# Fitting an antibody to translation initiation factor 1A

A tryptophan sits on a loop of translation initiation factor 1A from Methanomicrobia, followed directly by an aspartate and a phenylalanine. This loop, with nearby strands and a basic helix, forms the site for an antibody Fv. Every structure and binding change described here comes from a computer model's assessment of predicted interfaces, with nothing measured.

Target: MFPFPPKGTEEREDEKLANIEETEEVIRVRIPQKRKREVLCIVEKMLGGRRVTVQCVDGIERMARIPGRLKRRQWVQVGDVVIIVPWDFQDAKADLIYRYKRPQAEWLRKKGYLK

Starting antibody: VH: QVQLVQSGAEVKKPGSSVKVSCKASGGYYRIPSISWVRQAPGQGLEWMGWIARYSGEANYAQKFQGRVIITADESSNTAYMELNSLKSEDTAVYYCAKLPSNSTRPDKKDEEDGEDIWGQGTMVTVSS VL: DIVLTQTPLSLPVSLGDQASISCRSSQSLLTSNGINNLHWYLQKPGQSPKLLIYKGSNRASGVPDRFSGSGSGTDFTLKISRVEAEDLGVYFCSQGGQDGTFTFGAGTKLELK

Predicted starting complex, target first:
Amino acid sequence: MFPFPPKGTEEREDEKLANIEETEEVIRVRIPQKRKREVLCIVEKMLGGRRVTVQCVDGIERMARIPGRLKRRQWVQVGDVVIIVPWDFQDAKADLIYRYKRPQAEWLRKKGYLK
Amino acid sequence: QVQLVQSGAEVKKPGSSVKVSCKASGGYYRIPSISWVRQAPGQGLEWMGWIARYSGEANYAQKFQGRVIITADESSNTAYMELNSLKSEDTAVYYCAKLPSNSTRPDKKDEEDGEDIWGQGTMVTVSS
Amino acid sequence: DIVLTQTPLSLPVSLGDQASISCRSSQSLLTSNGINNLHWYLQKPGQSPKLLIYKGSNRASGVPDRFSGSGSGTDFTLKISRVEAEDLGVYFCSQGGQDGTFTFGAGTKLELK
């Protein structure tokens, strides 16, 4: 039983283009797209000013910036699994673009995406 | 096809400011950053700075620090470059561009590292 | 600050000639991962610049194989095996470092004799 397309859920244009996998447990999980330079990370520390420290699956610790329009809907906490996009010329910095909910994060851990 | 379309030519007096726009159309998702590069008539290319599109964080070349402001409006897919305190030597074509990214990740090169996209350029003439 | 020095600044050729353009960097552009962050652009008359070679030796999509890039560290070369009319214009080398700065060489004008 899929939540997609969920009634009453607003879908933004970028979420419509996301690579989504459906699980055996009927949980929709967005998969980072390499062609969009998306990387999975775990939030390690809140820095204030819409900045967080993240540890990414590619082994790089980064400072990520949360866009203002995402903050109200996607409150980020330490331990959250997120998608970031590294800055083109400063790879230790990134833009945070998506936050997973706990069931989705657990699915990613189970499937080995967070190794 | 992704395109960067810039605002039209401008004629300005010394001491004034100019604001050039750069609108992305088409496969917009593949432009996480926008750089601004200028070229005086008959001269080479000079990098001015860049902006991280999602967060709006900007980085500037030292020469332009304090005079240039680069901003982005994600809702309209548009970046802006404002240059203040104009002088005659600021007469140039101003480009917005997606430049090849710098990779410090694993050895394997990525095809996306080899992609560039340039706007058509905006002529800014500064004269009395 | 990384300085890129291109030679020659002007390169007159006949169609069919081989052309060679040099770019020297004041600092090594070779990363610890073995990648050279040196790129080559062509700006044809009346056009915006366009990427030709990235990361030292990789041709951008659609670039003919008569173009080749070589070199490492501080010394880089762009070669054109047989110059065609559409190759005329100004060639720039560039670098993008880990500190977020970007630098262009002064350019080399490839023109008919």
């Amino acid at each position: 039983m899929f939540p997609f397309p969920p009634k009453g859920t607003e879908e933004r244009e970028d979420e419509k283009l996301a690579n989504i996998e459906e699980t055996e447990e009927v949980i929709r999980v967005r998969i980072p797209q390499k062609r969009k330079r998306e990387v999975l990370c775990i939030v390690e520390k809140m820095l204030g000013g819409r900045r967080v420290t993240v540890q990414c699956v590619d082994g790089i610790e980064r400072m990520a910036r949360i866009p203002g329009r995402l903050k109200r809907r996607q409150w980020v906490q330490v331990g959250d699994v997120v998608i970031i996009v590294p800055w083109d010329f400063q790879d230790a910095k990134a833009d945070l673009i998506y936050r997973y909910k706990r069931p989705q994060a657990e699915w990613l851990r189970k499937k080995g995406y967070l190794k | 096809q992704v395109q960067l379309v810039q605002s039209g030519a401008e004629v300005k007096k010394p001491g004034s400011s100019v604001k050039v726009s750069c609108k992305a159309s088409g496969g917009y998702y593949r432009i996480p950053s926008i750089s601004w590069v200028r070229q005086a008539p008959g001269q080479g290319l000079e990098w001015m700075g860049w902006i991280a599109r999602y967060s709006g964080e900007a980085n500037y070349a030292q020469k332009f620090q304090g005079r240039v402001i680069i901003t982005a409006d994600e809702s309209s897919n548009t970046a802006y470059m404002e240059l203040n305190s104009l002088k005659s030597e600021d007469t140039a074509v101003y480009y917005c561009a997606k430049l090849p990214s710098n990779s410090t990740r694993p050895d394997k090169k990525d095809e996306e590292d080899g992609e560039d996209i340039w706007g058509q350029g905006t002529m800014v003439t500064v004269s009395s | 600050d990384i300085v890129l020095t291109q030679t020659p600044l002007s390169l007159p050729v006949s169609l069919g000639d081989q052309a060679s353009i040099s770019c020297r960097s004041s600092q090594s552009l070779l990363t610890s991962n073995g990648i050279n962050n040196l790129h080559w652009y062509l700006q044809k008359p009346g056009q915006s610049p366009k990427l030709l070679i990235y990361k030292g030796s990789n041709r951008a999509s659609g670039v003919p194989d008569r173009f080749s890039g070589s070199g490492s560290g501080t010394d880089f070369t762009l070669k054109i095996s047989r110059v065609e009319a559409e190759d005329l214009g100004v060639y720039f080398c560039s670098q993008g470092g880990q500190d977020g700065t970007f630098t262009f060489g002064a350019g080399t004008k490839l023109e008919l004799k």

Numbering runs sequentially along each chain, without an antibody numbering scheme. Antibody residues are marked heavy or light. Each round mutates the baseline, the best design so far.

At the start, heavy W50 lies against target W87 and F89, while heavy S33 and N102 hydrogen-bond to target D88. Heavy Y54 and S55 meet target D95 on a strand, and heavy Y29 rests on target K36 in the helix.

## The rim and the basic helix

Problem: Round 1 makes heavy R105K in CDR-H3. What does exchanging one positive side chain for another do?

Solution: The mutation is predicted to be tolerated, with no real gain. The arginine packs against target I60 and forms a salt bridge with target D91, but also lies near the like charges of target R37 and R62. Lysine only grazes target D58 and I60. Losing an attraction and a repulsion together may explain the tie. The baseline keeps arginine.

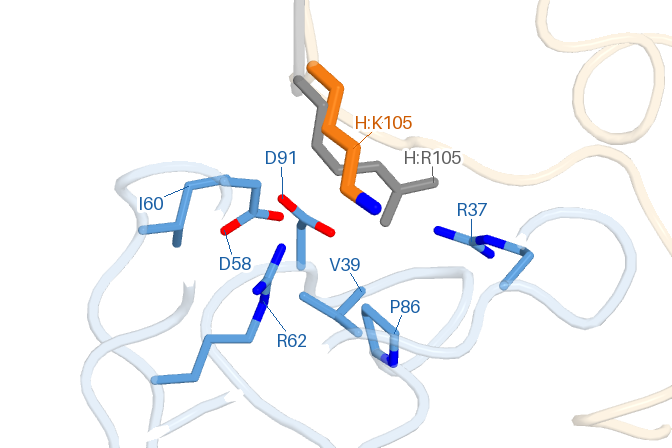
Heavy R105K near target R37, I60, R62 and D91, with the old side chain gray, the new one orange and target residues blue. Throughout, dashed lines are the polar contacts of just the one model drawn; some don't hold up in repeat predictions, and the text doesn't count them.

Problem: Round 2 tries heavy P32N in CDR-H1. How does asparagine compare with proline?

Solution: The variant is a better predicted binder. Proline packs against target R37 and V85. Asparagine gives up the first contact, keeps the second and hydrogen-bonds to the backbone of target K36, something proline cannot do. That bond plausibly outweighs the new proximity of heavy R30 to the like charge of target R35. Heavy P32N joins the baseline.

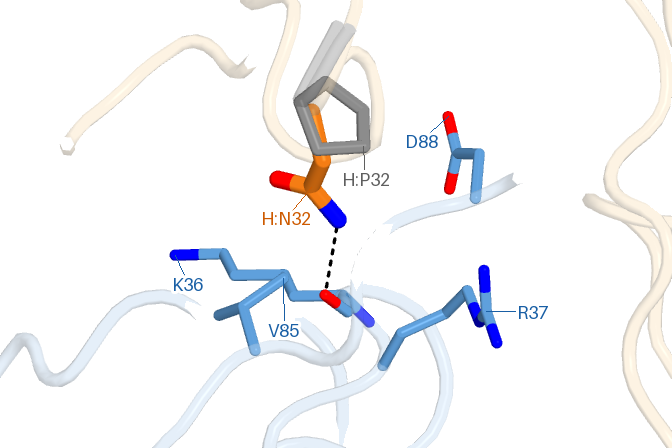
Heavy P32N beside target K36, R37 and V85.

## The strand around target D95

Problem: Round 3 introduces heavy S55Y in CDR-H2. What follows when this serine becomes aromatic?

Solution: The mutation is expected to hurt badly. Serine hydrogen-bonds to target D95 through both its backbone and its side chain, whereas the tyrosine variant has no reliable pose. Tyrosine also has a hydroxyl, but probably holds it too far out to serve the same purpose. Serine stays.

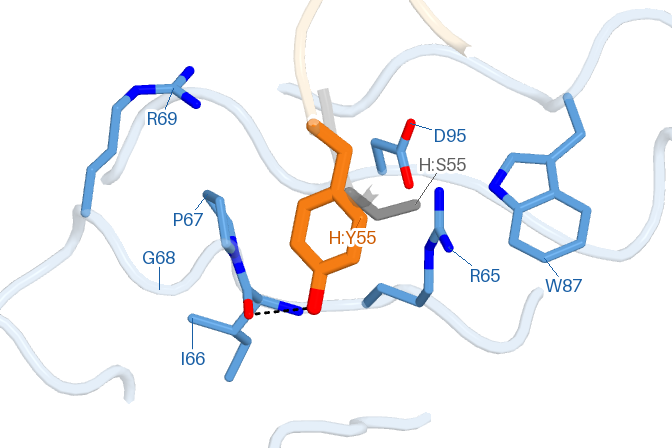
Heavy S55Y near target R65, P67, W87 and D95.

Problem: In round 4 the mutation is heavy S55R. How does a positive charge fare here?

Solution: It is predicted to weaken binding greatly. Arginine could in principle pair with target D95, yet the model cannot place this variant with confidence. Both replacements are much larger than serine, suggesting that the position needs a short hydrogen-bonding group. The baseline stands.

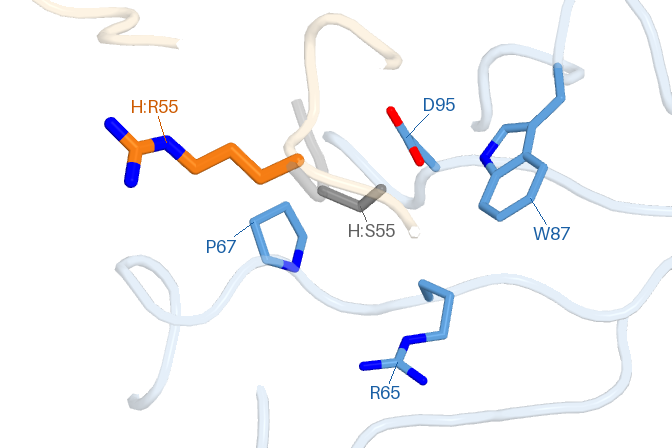
Heavy S55R laid onto the baseline pose, near target R65, W87 and D95.

Problem: Round 5 combines heavy N32E, S55R and N102H, one in each heavy CDR. What is their joint effect?

Solution: By the model, this variant is far less likely to bind. No dependable pose emerges, and heavy S55R alone already produces that result. Glutamate cannot donate asparagine's hydrogen bond to the target K36 backbone, and histidine alters a residue bonded to target D88 and F89, but their separate costs are unknown. None is kept.

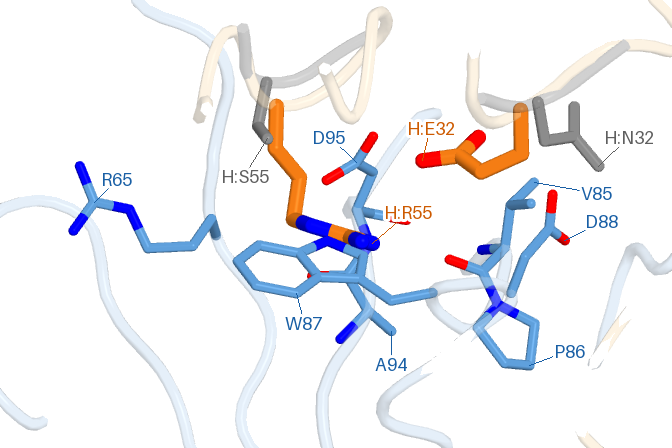
Heavy S55R and N32E laid onto the baseline pose, near target R65, V85, D88 and D95.

Problem: Round 6 brings together heavy Y54I, heavy N102L and light F102D. What do these changes across three loops do?

Solution: The set is predicted to be severely damaging. In the baseline, heavy Y54 packs on target D95 and I97, while heavy N102 and light F102 both touch target F89. The variant lacks a trustworthy pose. Losing two rings and placing a charge beside a phenylalanine could each be costly, but the blame cannot be divided. The baseline is unchanged.

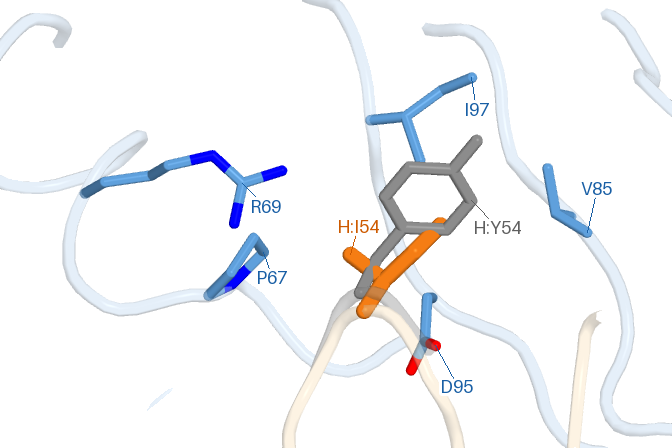
Heavy Y54I near target V85, D95 and I97.

## Between the helix and the aromatic loop

Problem: Round 7 tests heavy Y29F and R30I in CDR-H1 with heavy E112L in CDR-H3. How do less polar side chains fare?

Solution: Predicted binding stays about level. Phenylalanine rests on target K36 as tyrosine does, and isoleucine replaces a like-charge encounter with packing on target R35. Heavy position 112 only brushes the target with either side chain. Although heavy L99 also settles against target F89, the contacts bring no net benefit, and the set is dropped.

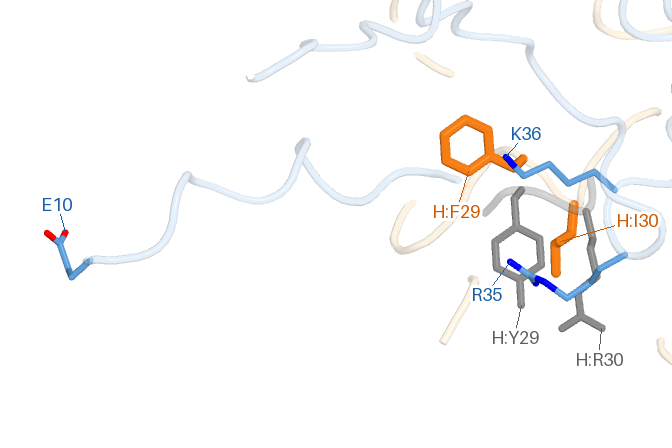
Heavy Y29F and R30I beside target R35 and K36.

Problem: Round 8 makes heavy R30S, Y54H and L99F, again one per heavy CDR. What is the result?

Solution: Together they are expected to help. Serine removes the positive charge near target R35 and packs on target K36. Histidine preserves tyrosine's backbone hydrogen bond to target D95 and its packing on D95 and I97. Phenylalanine lies against target F89, which leucine scarcely reaches. Charge relief and aromatic packing may both contribute, though no mutation is isolated and round 7 removed the same charge without gain. All three enter the baseline.

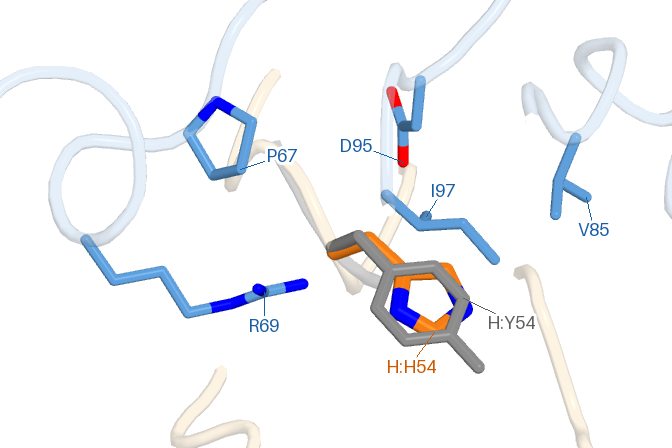
Heavy Y54H near target V85, D95 and I97.

## Around target D88 and F89

Problem: Round 9 joins heavy Y29F and S33L in CDR-H1 to light G96L in CDR-L3. How does this more hydrophobic set perform?

Solution: The variant is a much poorer predicted binder. Heavy L33 touches target W87, D88 and F89 but loses serine's hydrogen bond to D88. Light L96 packs on target F89, and heavy F29 finds no steady partner.

The pose moves, and light Q98 gains a backbone hydrogen bond to target Q90. However, heavy N32 and N102 lose their bonds to the backbones of target K36 and F89, and heavy S101 stops packing on target D88. The added packing apparently cannot offset these losses, and the baseline holds.

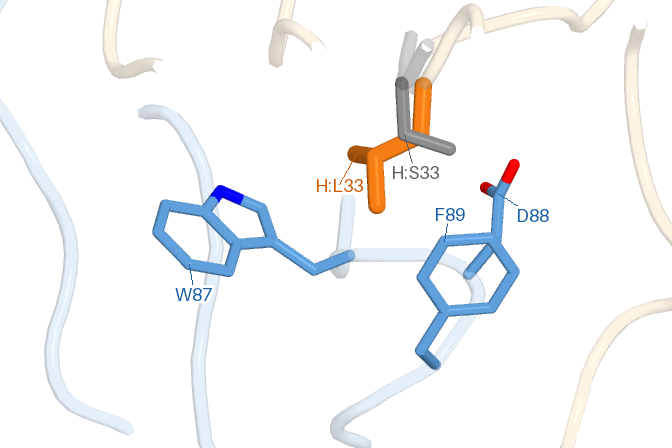
Heavy S33L beside target W87, D88 and F89.

Problem: Round 10 applies heavy S33G, S55Y and D110G. What comes of two glycines and a tyrosine?

Solution: The combination is predicted to weaken binding sharply, leaving no credible pose. Glycine at heavy 33 removes the hydroxyl that bonds to target D88, while the original heavy D110 only skims target K34. Since heavy S55Y is so damaging alone, this says little about either glycine. Nothing carries forward.

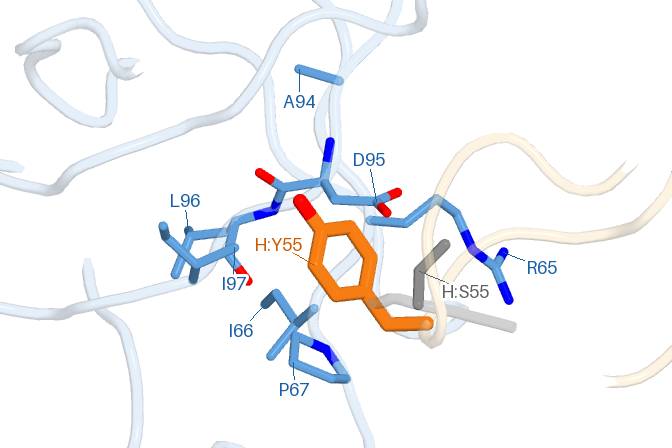
Heavy S55Y laid onto the baseline pose, near target R65, P67 and D95.

Problem: Round 11 takes light G96L by itself. What does this leucine contribute?

Solution: It is predicted to be tolerated, with essentially no change. Leucine packs on target F89, which glycine hardly reaches, but an extra contact need not be an advantage. The result also suggests that round 9's loss stems from its heavy mutations. The baseline retains glycine.

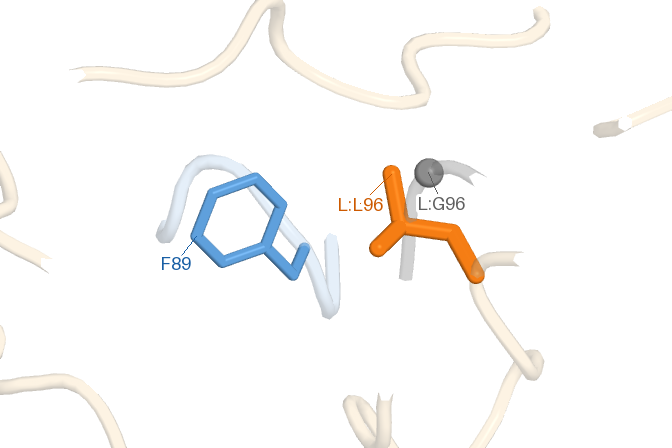
Light G96L beside target F89.

Problem: Round 12 pairs light G96L with heavy G114N in CDR-H3. How does the pair compare with the baseline?

Solution: The pair is predicted to be advantageous, though its own contacts do not explain why. Heavy position 114 has no steady target contact before or after, and light L96 now just grazes target F89. Elsewhere, heavy S101 gains a hydrogen bond to target R37, and heavy D113 packs against that same arginine.

Asparagine is less flexible than glycine and may help shape CDR-H3. Because light G96L alone is neutral, the gain likely needs heavy G114N, either by itself or in combination. Both are carried forward.

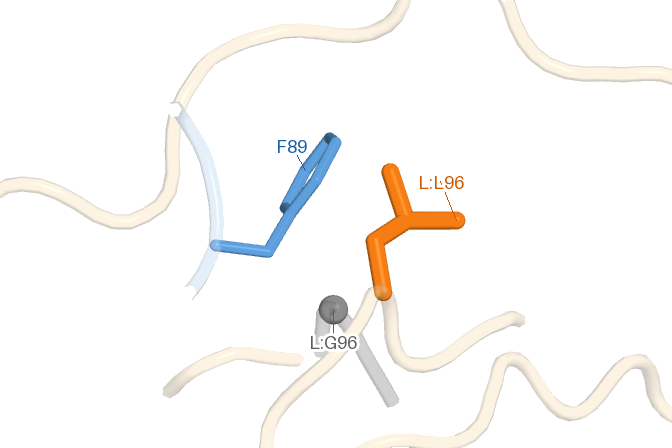
Light G96L near target F89.

Problem: Round 13 replaces two asparagines through heavy N32M and N102G. What do methionine and glycine do here?

Solution: They are expected to hurt greatly, and the model settles on no convincing pose. Methionine cannot reproduce the side-chain hydrogen bond to the target K36 backbone. Glycine could still bond backbone to backbone with target D88, but has no side chain to pack on target F89 and may loosen the loop. Either could be responsible, and both asparagines stay.

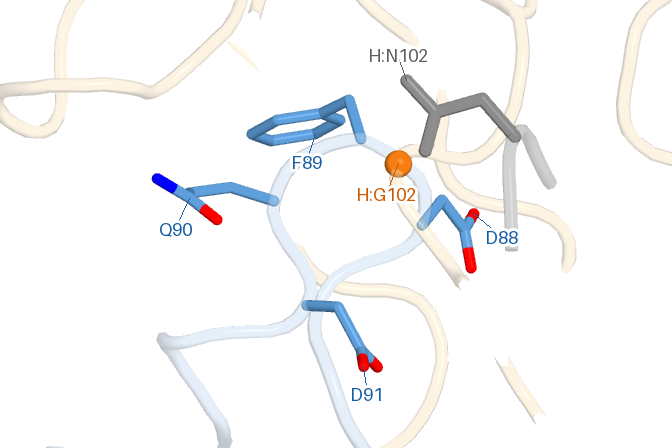
Heavy N102G near target D88, F89 and Q90.

Problem: Round 14 groups heavy Y29F, S33L and N102L. What happens when all three lose their polar groups?

Solution: The model finds this variant far less likely to bind. Heavy L33 packs along target W87, D88 and F89 and bonds to D88 through its backbone, but serine's side-chain bond is gone. Heavy L102 loses asparagine's backbone bond to target D88 and its packing on target F89. Heavy position 29 remains without a steady contact.

In the shifted pose, heavy S103 gains a hydrogen bond to target D91, while heavy N32, E74 and S101 lose contacts with target K36, R69 and D88, respectively. The set is not adopted.

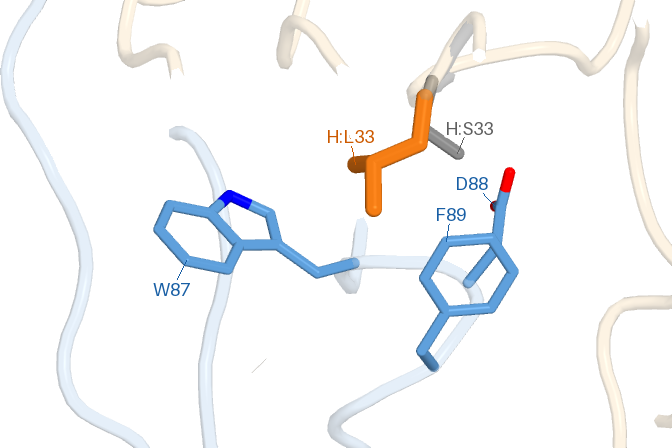
Heavy S33L beside target W87, D88 and F89, with the baseline antibody laid onto the new pose.

Problem: Round 15 examines heavy S33L alone. What is its individual effect?

Solution: It is predicted to be highly damaging. Leucine again trades the hydrogen bond to target D88 for packing on W87, D88 and F89. The pose shifts, separating heavy S101 and D113 from target R37 and breaking the bond from heavy N32 to target K36. Hydrophobic bulk beside the aspartate seems to displace the wider interface, which could account for the losses in rounds 9 and 14. Serine remains.

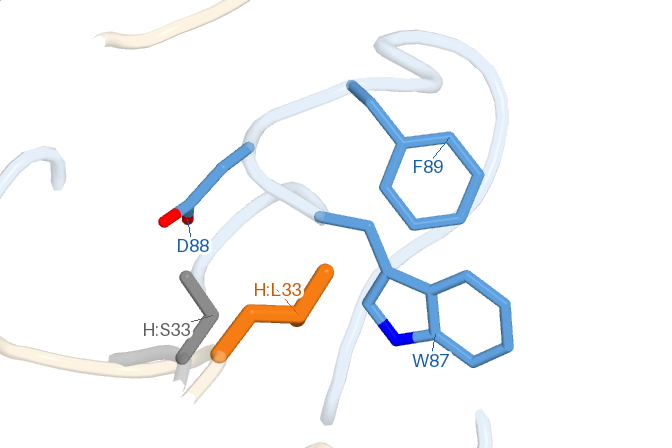
Heavy S33L against target W87, D88 and F89.

## The whole interface

The best design is the baseline from round 12, carrying heavy R30S, P32N, Y54H, L99F and G114N with light G96L. It is a far better predicted binder than the starting antibody, and its interface is modelled with confidence.

Final antibody: VH: QVQLVQSGAEVKKPGSSVKVSCKASGGYYSINSISWVRQAPGQGLEWMGWIARHSGEANYAQKFQGRVIITADESSNTAYMELNSLKSEDTAVYYCAKFPSNSTRPDKKDEEDNEDIWGQGTMVTVSS VL: DIVLTQTPLSLPVSLGDQASISCRSSQSLLTSNGINNLHWYLQKPGQSPKLLIYKGSNRASGVPDRFSGSGSGTDFTLKISRVEAEDLGVYFCSQLGQDGTFTFGAGTKLELK

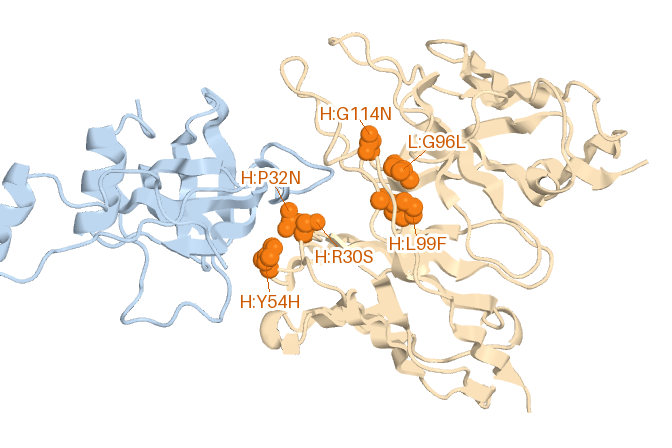
The whole final complex, with the target pale blue, the antibody pale orange and side chains that differ from the start as orange spheres.

The predictions favor small hydrogen-bonding side chains at the target's two central aspartates: serine at heavy 33 for D88 and at heavy 55 for D95. They also favor asparagine at heavy 32, reaching the target K36 backbone. Heavy S101 and N102 add bonds to target D88, although the need for asparagine at heavy 102 is never tested alone.

Around these polar anchors, the favored design places rings against hydrophobic surfaces. Heavy W50 covers target W87 and F89, heavy F99 and light F102 also meet F89, and heavy H54 lies on target I97. Its acidic residues face target arginines, with heavy E112 at R35, heavy D113 at R37 and framework heavy E74 at R69.

The predictions argue most clearly against leucine at heavy 33 and against tyrosine or arginine at heavy 55. At this site, they favor keeping the short hydrogen bonds to the aspartates over adding bulk in their place.